Mutating an antibody Fv against a Plasmodiophora glutaredoxin

The target is a glutaredoxin domain-containing protein from Plasmodiophora brassicae: MGSSSSKVQLTPEQVTDQYIKSAFIVMFSRTWCLYCKRLKKLLRQLNVDVAIIEVNKHENGSAIMNVLPSISGCQTTPQLFVGGQFVGGSDDVHRLHAEGKFLPLIEERRSSWNK

The starting Fv, with each chain numbered sequentially: VH: EVKLVESGGGLVKPGGSLKLSCAASGFTFSKYDMSWVRQTADKRLEWVASIIPDGSPYYSGSVKGRFTISRDIARNILYLQMSSLRSEDTAMYYCAREGDLDDQLEHWGQGTLVTVSS VL: DVVVTQTPLSLPVSLGDQASISCRSSEVLSSSSGISFLEWYLQKPGQSPKLLIYKASNRFPGVPDRFSGSGSGTDFTLKISRVEAEDLGVYYCFDDSRETYKFGGGTKLEIK

Here is the predicted structure of the unmutated complex.
């Protein structure tokens, strides 16, 4: 069953991975999501630059949200990725920050990203 | 000192429109999340809408599609454009400033009354 | 849908009494870090609401220490150790945690 030439298509997972890696820090968000609002506030306070993908406004948003659980294990928004790797939702990031681990995680991954 | 002053309330018929204003002073307006909260005659409080520094709006389900939150940063004014008004929108509308770190409503204005009645 | 319920709806007291007001949520409000994003507000007669307690137990600057908040999970309590006349009004809890911004229905603290 050799795949003929329609075969150059990316899978939904591959497309979603491209969005995840489109910037050093990517947040999948919904414009009506109050957890997303709260995480944006924390990132603003910490002066952390983030590329935000509002999946409810994005042309590929439904496809992205169908795939994200298989990548992150999480079905909700927000979902924060740093250096192409899942960090968590709002609660997880707030916990890491409270433990003093969030900014060090960013800097560790930045070194690998910029290579 | 943080000061928030609402205006623009009044009597309007069902299906009508009204635009509320909130004049803000005593803080850097563009740096804070701002909210509208309403209080009905039975004293219940309901969050209505918020806007954050990048201009993104957030709405309660009860007003989504009918209300628009916006702001004029140069004049330090928060707005609430209300459309397709219903009798259940009758309330005292408060402007509030959120906290730096959290979504608690740290400062409130005095409110402006909106009455939707025929 | 998260439902936030306050009890009692009315709390008649004598000055100097301890008062206790309950806020219960249909879903757990605490984050995985144990932080509960629940606030308490007081609306005195003729005034707008004012913040008393944030994150369940932290007093906002200027709030007297006779006010204390506690609780986690689904159950939260505001206590006033010795009620003063200036404490009268309607108390609201406010859930600004998960995917909801919900006020409780209010508790009126009043003199018998």
């Amino acid at each position: 069953m050799g795949s003929s030439s329609s075969k150059v298509q990316l899978t939904p997972e591959q497309v979603t991975d491209q969005y995840i890696k489109s910037a050093f820090i990517v947040m999948f968000s919904r414009t009506w999501c109050l957890y997303c609002k709260r995480l944006k506030k924390l990132l603003r306070q910490l002066n952390v630059d983030v590329a935000i993908i509002e999946v409810n406004k994005h042309e590929n948003g439904s496809a992205i949200m169908n795939v994200l659980p298989s990548i992150s294990g999480c079905q909700t928004t927000p979902q924060l990725f740093v250096g192409g790797q899942f960090v968590g939702g709002s609660d997880d990031v707030h916990r890491l920050h409270a433990e003093g681990k969030f900014l060090p995680l960013i800097e560790e991954r930045r070194s690998s990203w910029n290579k | 000192e943080v000061k928030l002053v609402e205006s623009g309330g009044g009597l309007v018929k069902p299906g009508g429109s009204l635009k509320l204003s909130c004049a803000a002073s005593g803080f850097t307006f563009s740096k804070y999340d701002m909210s509208w909260v309403r209080q009905t005659a039975d004293k219940r409080l309901e969050w209505v809408a918020s806007i954050i520094p990048d201009g993104s709006p957030y709405y309660s389900g009860s007003v989504k599609g009918r209300f628009t939150i916006s702001r004029d940063i140069a004049r330090n004014i928060l707005y609430l454009q209300m459309s397709s008004l219903r009798s259940e929108d009758t309330a005292m509308y408060y402007c509030a400033r959120e906290g730096d770190l959290d979504d608690q409503l740290e400062h409130w204005g005095q409110g402006t009354l909106v009455t939707v009645s025929s | 849908d998260v439902v936030v319920t306050q009890t009692p709806l009315s709390l008649p007291v004598s000055l100097g009494d301890q008062a206790s007001i309950s806020c219960r949520s249909s879903e757990v409000l605490s984050s995985s870090s144990g932080i509960s994003f629940l606030e308490w507000y007081l609306q005195k007669p003729g005034q707008s609401p004012k913040l008393l307690i944030y994150k369940a137990s932290n007093r906002f600057p200027g709030v007297p220490d006779r006010f204390s908040g506690s609780g986690s999970g689904t159950d939260f309590t505001l206590k006033i150790s010795r009620v003063e006349a200036e404490d009268l009004g309607v108390y609201y809890c406010f859930d600004d945690s998960r995917e909801t911004y919900k006020f409780g229905g209010g508790t009126k603290l009043e003199i018998k």

All structures and effects described here are predictions from a model, and none has been tested in an experiment.

Q: What does heavy-chain L101I, in CDR-H3, do to the starting design?

A: It is predicted to be neutral. Leucine and isoleucine both rest against target Q45, and moving the branch point of a hydrophobic side chain seems to matter little here. The starting design remains the reference, the best design so far, from which each variant is made and against which it is judged.

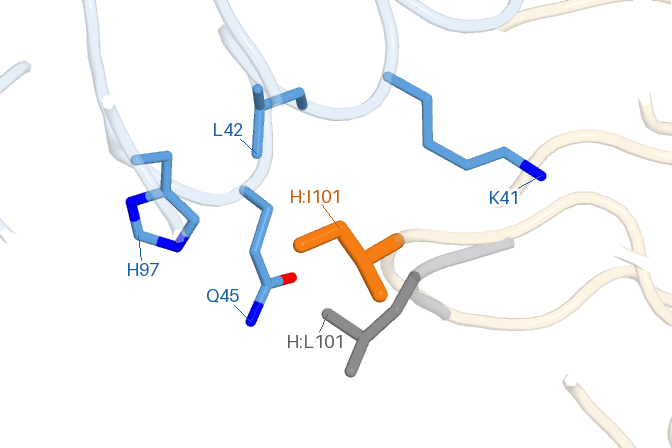
Heavy-chain L101I, with the old side chain in gray, the new one in orange and target K41, L42, Q45 and H97 in blue. Here and below, any dashes link polar atoms that lie close in one sampled model; the discussion ignores those that don't recur across predictions.

Q: How does heavy-chain I52F, in CDR-H2, fare?

A: Predicted binding is far weaker. The isoleucine lies against target K37 and K40, whereas the variant cannot be placed on the target with confidence. A rigid aromatic ring may be too bulky for the space beside these lysines. The reference keeps isoleucine.

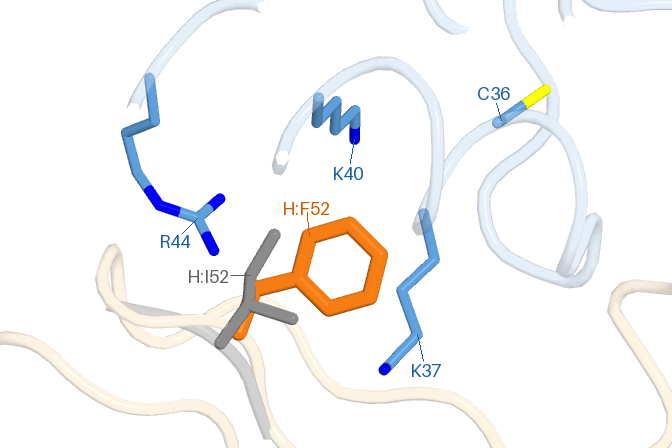
Heavy-chain I52F laid onto the reference pose, near target K37, K40 and R44.

Q: What about heavy-chain D33E, in CDR-H1?

A: It is predicted to be strongly deleterious and is discarded. The aspartate forms salt bridges with target K37, K41 and R44, along one face of a helix. Glutamate keeps the charge and adds only a methylene group, yet no reliable complex emerges. This suggests that the position depends on reach as well as charge.

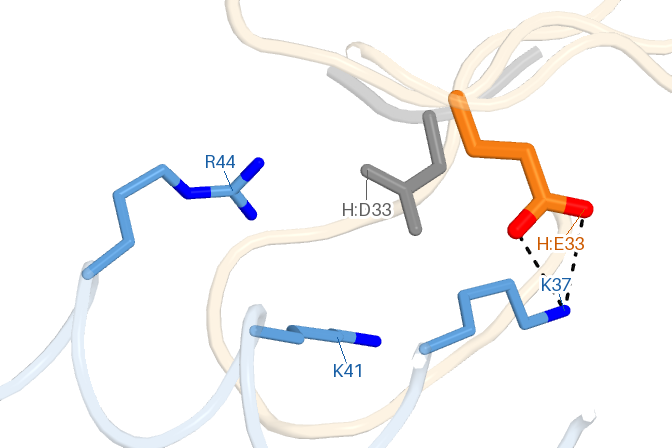
Heavy-chain D33E beside target K37, K41 and R44.

Q: What happens with heavy-chain L101K?

A: This mutation is predicted to strengthen binding, and the variant becomes the reference. Lysine leans on target Q45 just as leucine did, so the contacts do not explain the gain. Possibly its flexible hydrocarbon stem preserves the packing while its charged tip is more comfortable in water.

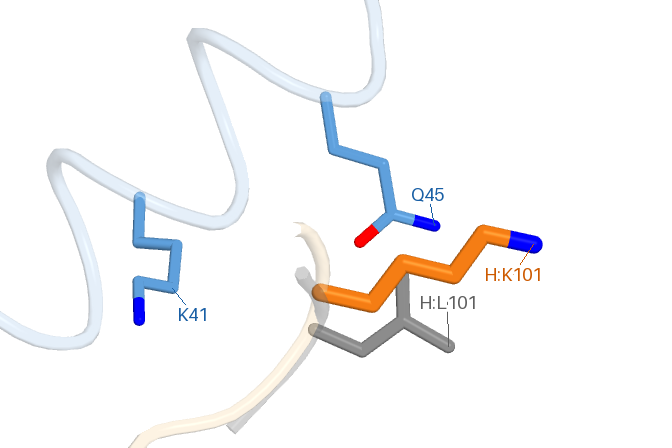
Heavy-chain L101K with target K41 and Q45.

Q: How does heavy-chain K101Y compare?

A: It underperforms in silico, so lysine stays. Tyrosine also sits against target Q45, and elsewhere heavy-chain S50 gains contact with target K37. A stiff ring may suit this spot less well than a flexible chain, though the contacts show no obvious fault.

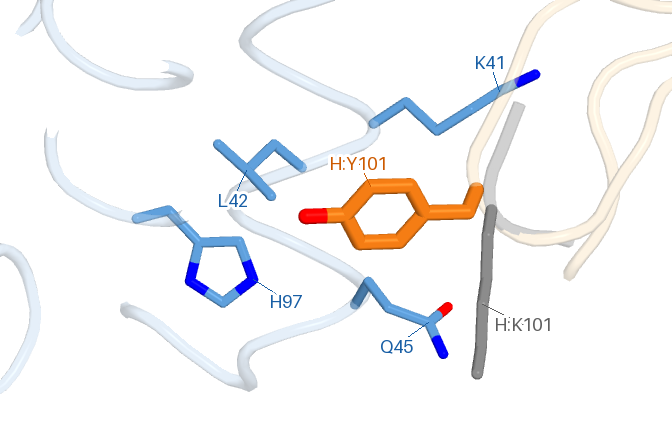
Heavy-chain K101Y among target K41, L42, Q45 and H97.

Q: What is the effect of heavy-chain S50R, in CDR-H2?

A: It is predicted to weaken binding greatly. The small serine only grazes target K37, and with arginine the binding mode becomes uncertain. A long, positive side chain would plausibly crowd that lysine and repel it. Serine is retained.

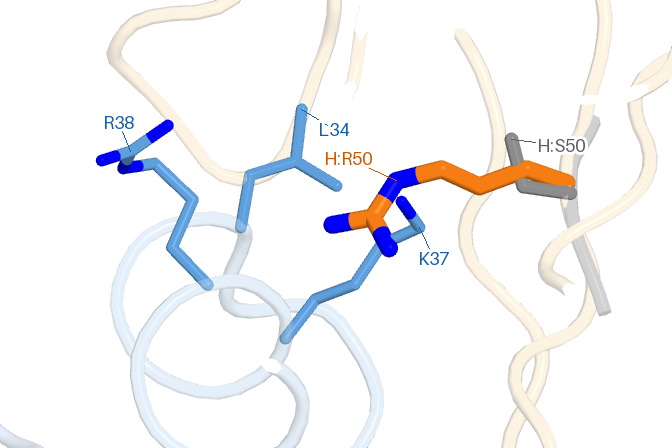
Heavy-chain S50R superimposed on the reference pose, with target L34, K37 and R38.

Q: What comes of the paired heavy-chain mutations D33W+I52L?

A: The variant underperforms by a wide margin in silico and is dropped. In the reference, the aspartate pairs with target K37, K41 and R44, and the isoleucine meets target K37 and K40. The variant has no trustworthy structure to compare. Replacing the acid with a large neutral ring is a likely cause, but neither mutation is tried alone.

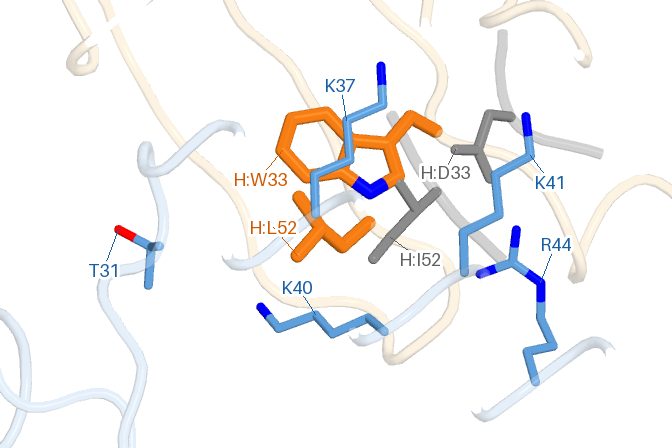
Heavy-chain D33W+I52L near target K37, K40, K41 and R44.

Q: And heavy-chain D33I + light-chain S32Y?

A: Predicted binding is much weaker, and neither mutation is kept. In the reference, light-chain S32 in CDR-L1 only brushes target D91, D92 and R95, while heavy-chain D33 makes salt bridges that isoleucine cannot. The variant settles into no dependable arrangement. Loss of the acid is a reasonable suspect, although the tyrosine could also contribute.

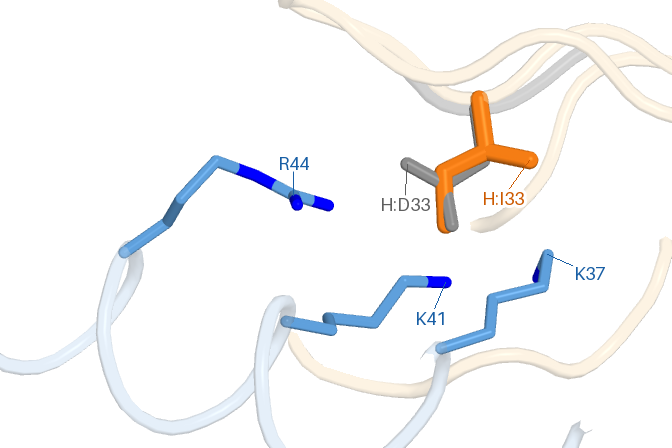
Heavy-chain D33I laid onto the reference pose, beside target K37, K41 and R44.

Q: What does light-chain S33Y, in CDR-L1, do?

A: It is predicted to be beneficial. The serine has no lasting contact with the target, whereas tyrosine lies against target D91, H94 and R95. Its broad ring apparently reaches a helical surface too distant for serine, and aromatic rings generally sit well against histidine and arginine. This variant, which also carries heavy-chain L101K, is now the reference.

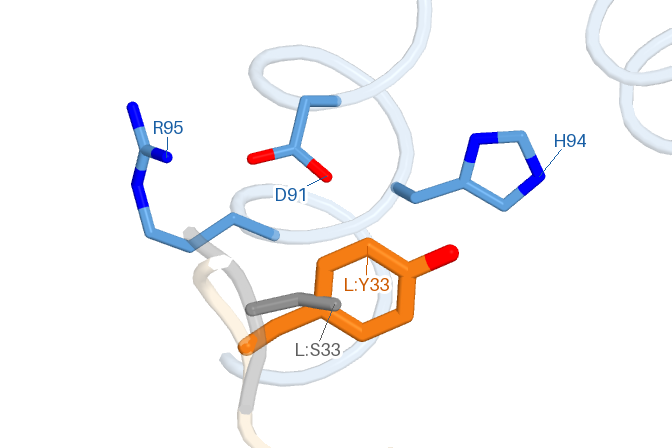
Light-chain S33Y with target D91, H94 and R95.

Q: What follows from light-chain Y33G?

A: Predicted binding is weaker, and tyrosine stays. Without a side chain, the position gives up its packing against target D91, H94 and R95, keeping only a faint touch on the arginine. Light-chain S30 gains a hydrogen bond to target D91, which apparently does not make up for the missing ring.

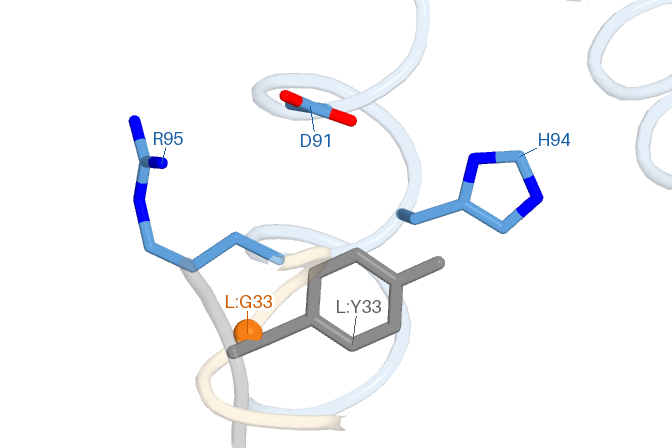
Light-chain Y33G facing target D91, H94 and R95.

Q: How does the neighbouring mutation, light-chain S32P, turn out?

A: It is predicted to be deleterious and is not carried forward. In the current reference, the serine hydrogen-bonds to target R95. Proline exchanges that bond for packing against target D91. Losing the hydroxyl may be the cost, or proline may constrain the loop that presents light-chain Y33.

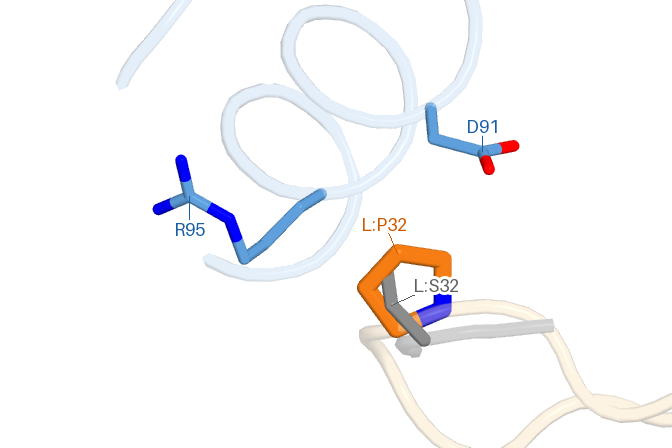
Light-chain S32P near target D91 and R95.

Q: What about heavy-chain K101H?

A: The variant underperforms the reference in silico. Histidine keeps the contact with target Q45 and even adds a hydrogen bond to it, so the contacts leave the result unexplained. As with tyrosine, a ring may be a poor substitute for the flexibility or full charge of lysine, which is kept.

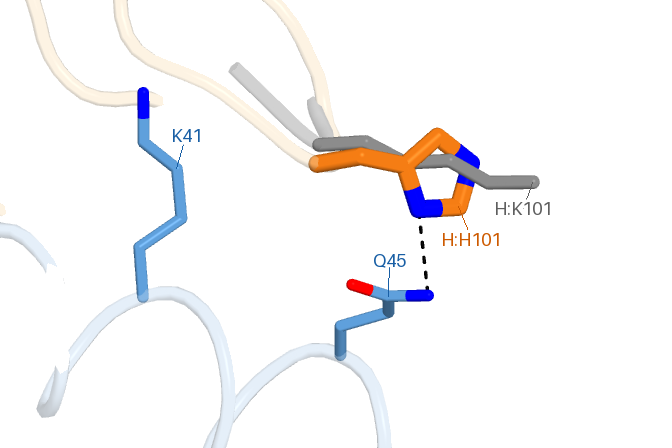
Heavy-chain K101H beside target K41 and Q45.

Q: What is the result of heavy-chain D100E + light-chain F37Y?

A: Together they are predicted to strengthen binding, and both enter the reference. At heavy-chain position 100 in CDR-H3, either acid only skims target K41. Light-chain F37 in CDR-L1 touches target R38 in the starting design but has no stable contact just before this mutation, and tyrosine lies against that arginine again. This contact could explain the gain, but neither mutation is tried separately, so the credit belongs to the pair.

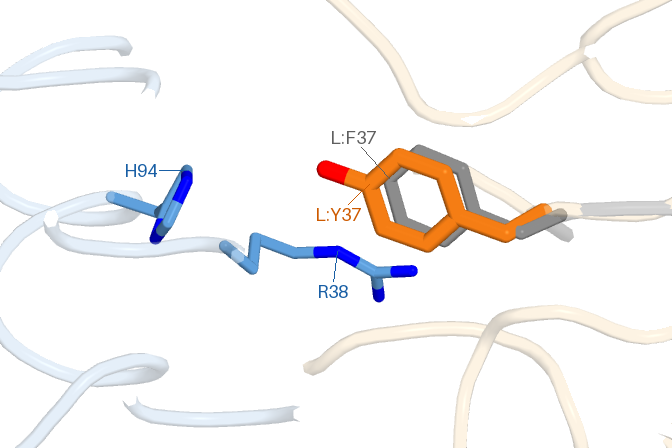
Light-chain F37Y with target R38 and H94.

Q: How does light-chain D96E, in CDR-L3, compare?

A: Predicted binding is about the same, so the reference is unchanged. Glutamate keeps the backbone hydrogen bond to target R38 but loses the salt bridge to it. Hydrogen bonds from light-chain S32 to target D91 and from light-chain Y101 to target K37 also disappear. Why these losses cost so little is unclear.

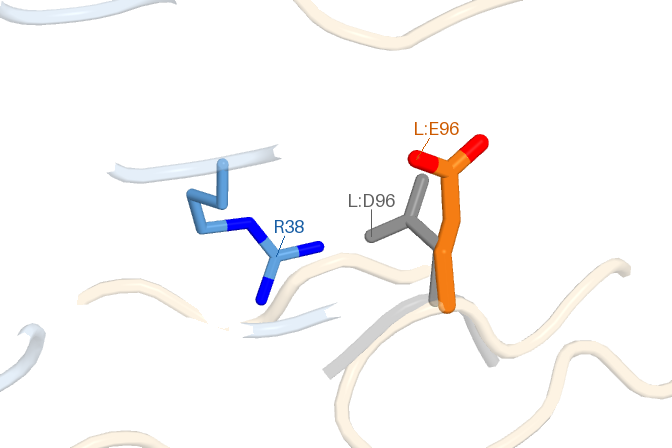
Light-chain D96E next to target R38.

Q: Which design is best overall?

A: It is the one carrying heavy-chain D100E+L101K and light-chain S33Y+F37Y. It far outperforms the starting design in silico, and its interface is modelled with confidence.

Its sequence: VH: EVKLVESGGGLVKPGGSLKLSCAASGFTFSKYDMSWVRQTADKRLEWVASIIPDGSPYYSGSVKGRFTISRDIARNILYLQMSSLRSEDTAMYYCAREGEKDDQLEHWGQGTLVTVSS VL: DVVVTQTPLSLPVSLGDQASISCRSSEVLSSSYGISYLEWYLQKPGQSPKLLIYKASNRFPGVPDRFSGSGSGTDFTLKISRVEAEDLGVYYCFDDSRETYKFGGGTKLEIK

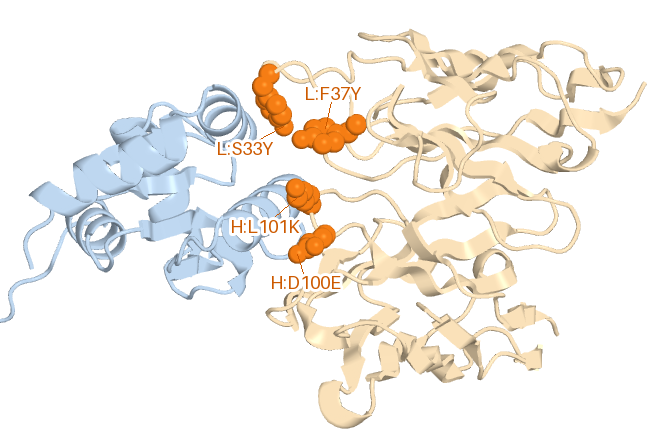
The final complex, with the target in pale blue, the binder in pale orange and the side chains that differ from the start as orange spheres.

Q: What does this target want from a binder?

A: The predictions favor acidic side chains facing the basic helix that bears target K37, R38, K40, K41 and R44. Heavy-chain D33, D54, E98 and D103 and light-chain D96 supply the salt bridges, while the backbone of heavy-chain G99 and D102 hydrogen-bonds to target K41. Heavy-chain position 33 appears to need the short aspartate, whereas light-chain position 96 tolerates either acid.

Around these charges, the favored design uses aromatic rings. Heavy-chain Y58 covers target T31 through L34, heavy-chain W47 and light-chain Y101 meet target L34, and light-chain Y37 rests on target R38. Tyrosine at light-chain position 33 extends the packing to target D91, H94 and R95, with a hydrogen-bonding serine beside it at position 32. At heavy-chain position 101, lysine is preferred to the aliphatic and aromatic residues tried.

The predictions argue against replacing heavy-chain D33, against a bulky ring at heavy-chain position 52 and against a large positive residue at heavy-chain position 50, all close to target K37. They also disfavor proline at light-chain position 32 and glycine at light-chain position 33. An added contact is not enough on its own to signal stronger predicted binding.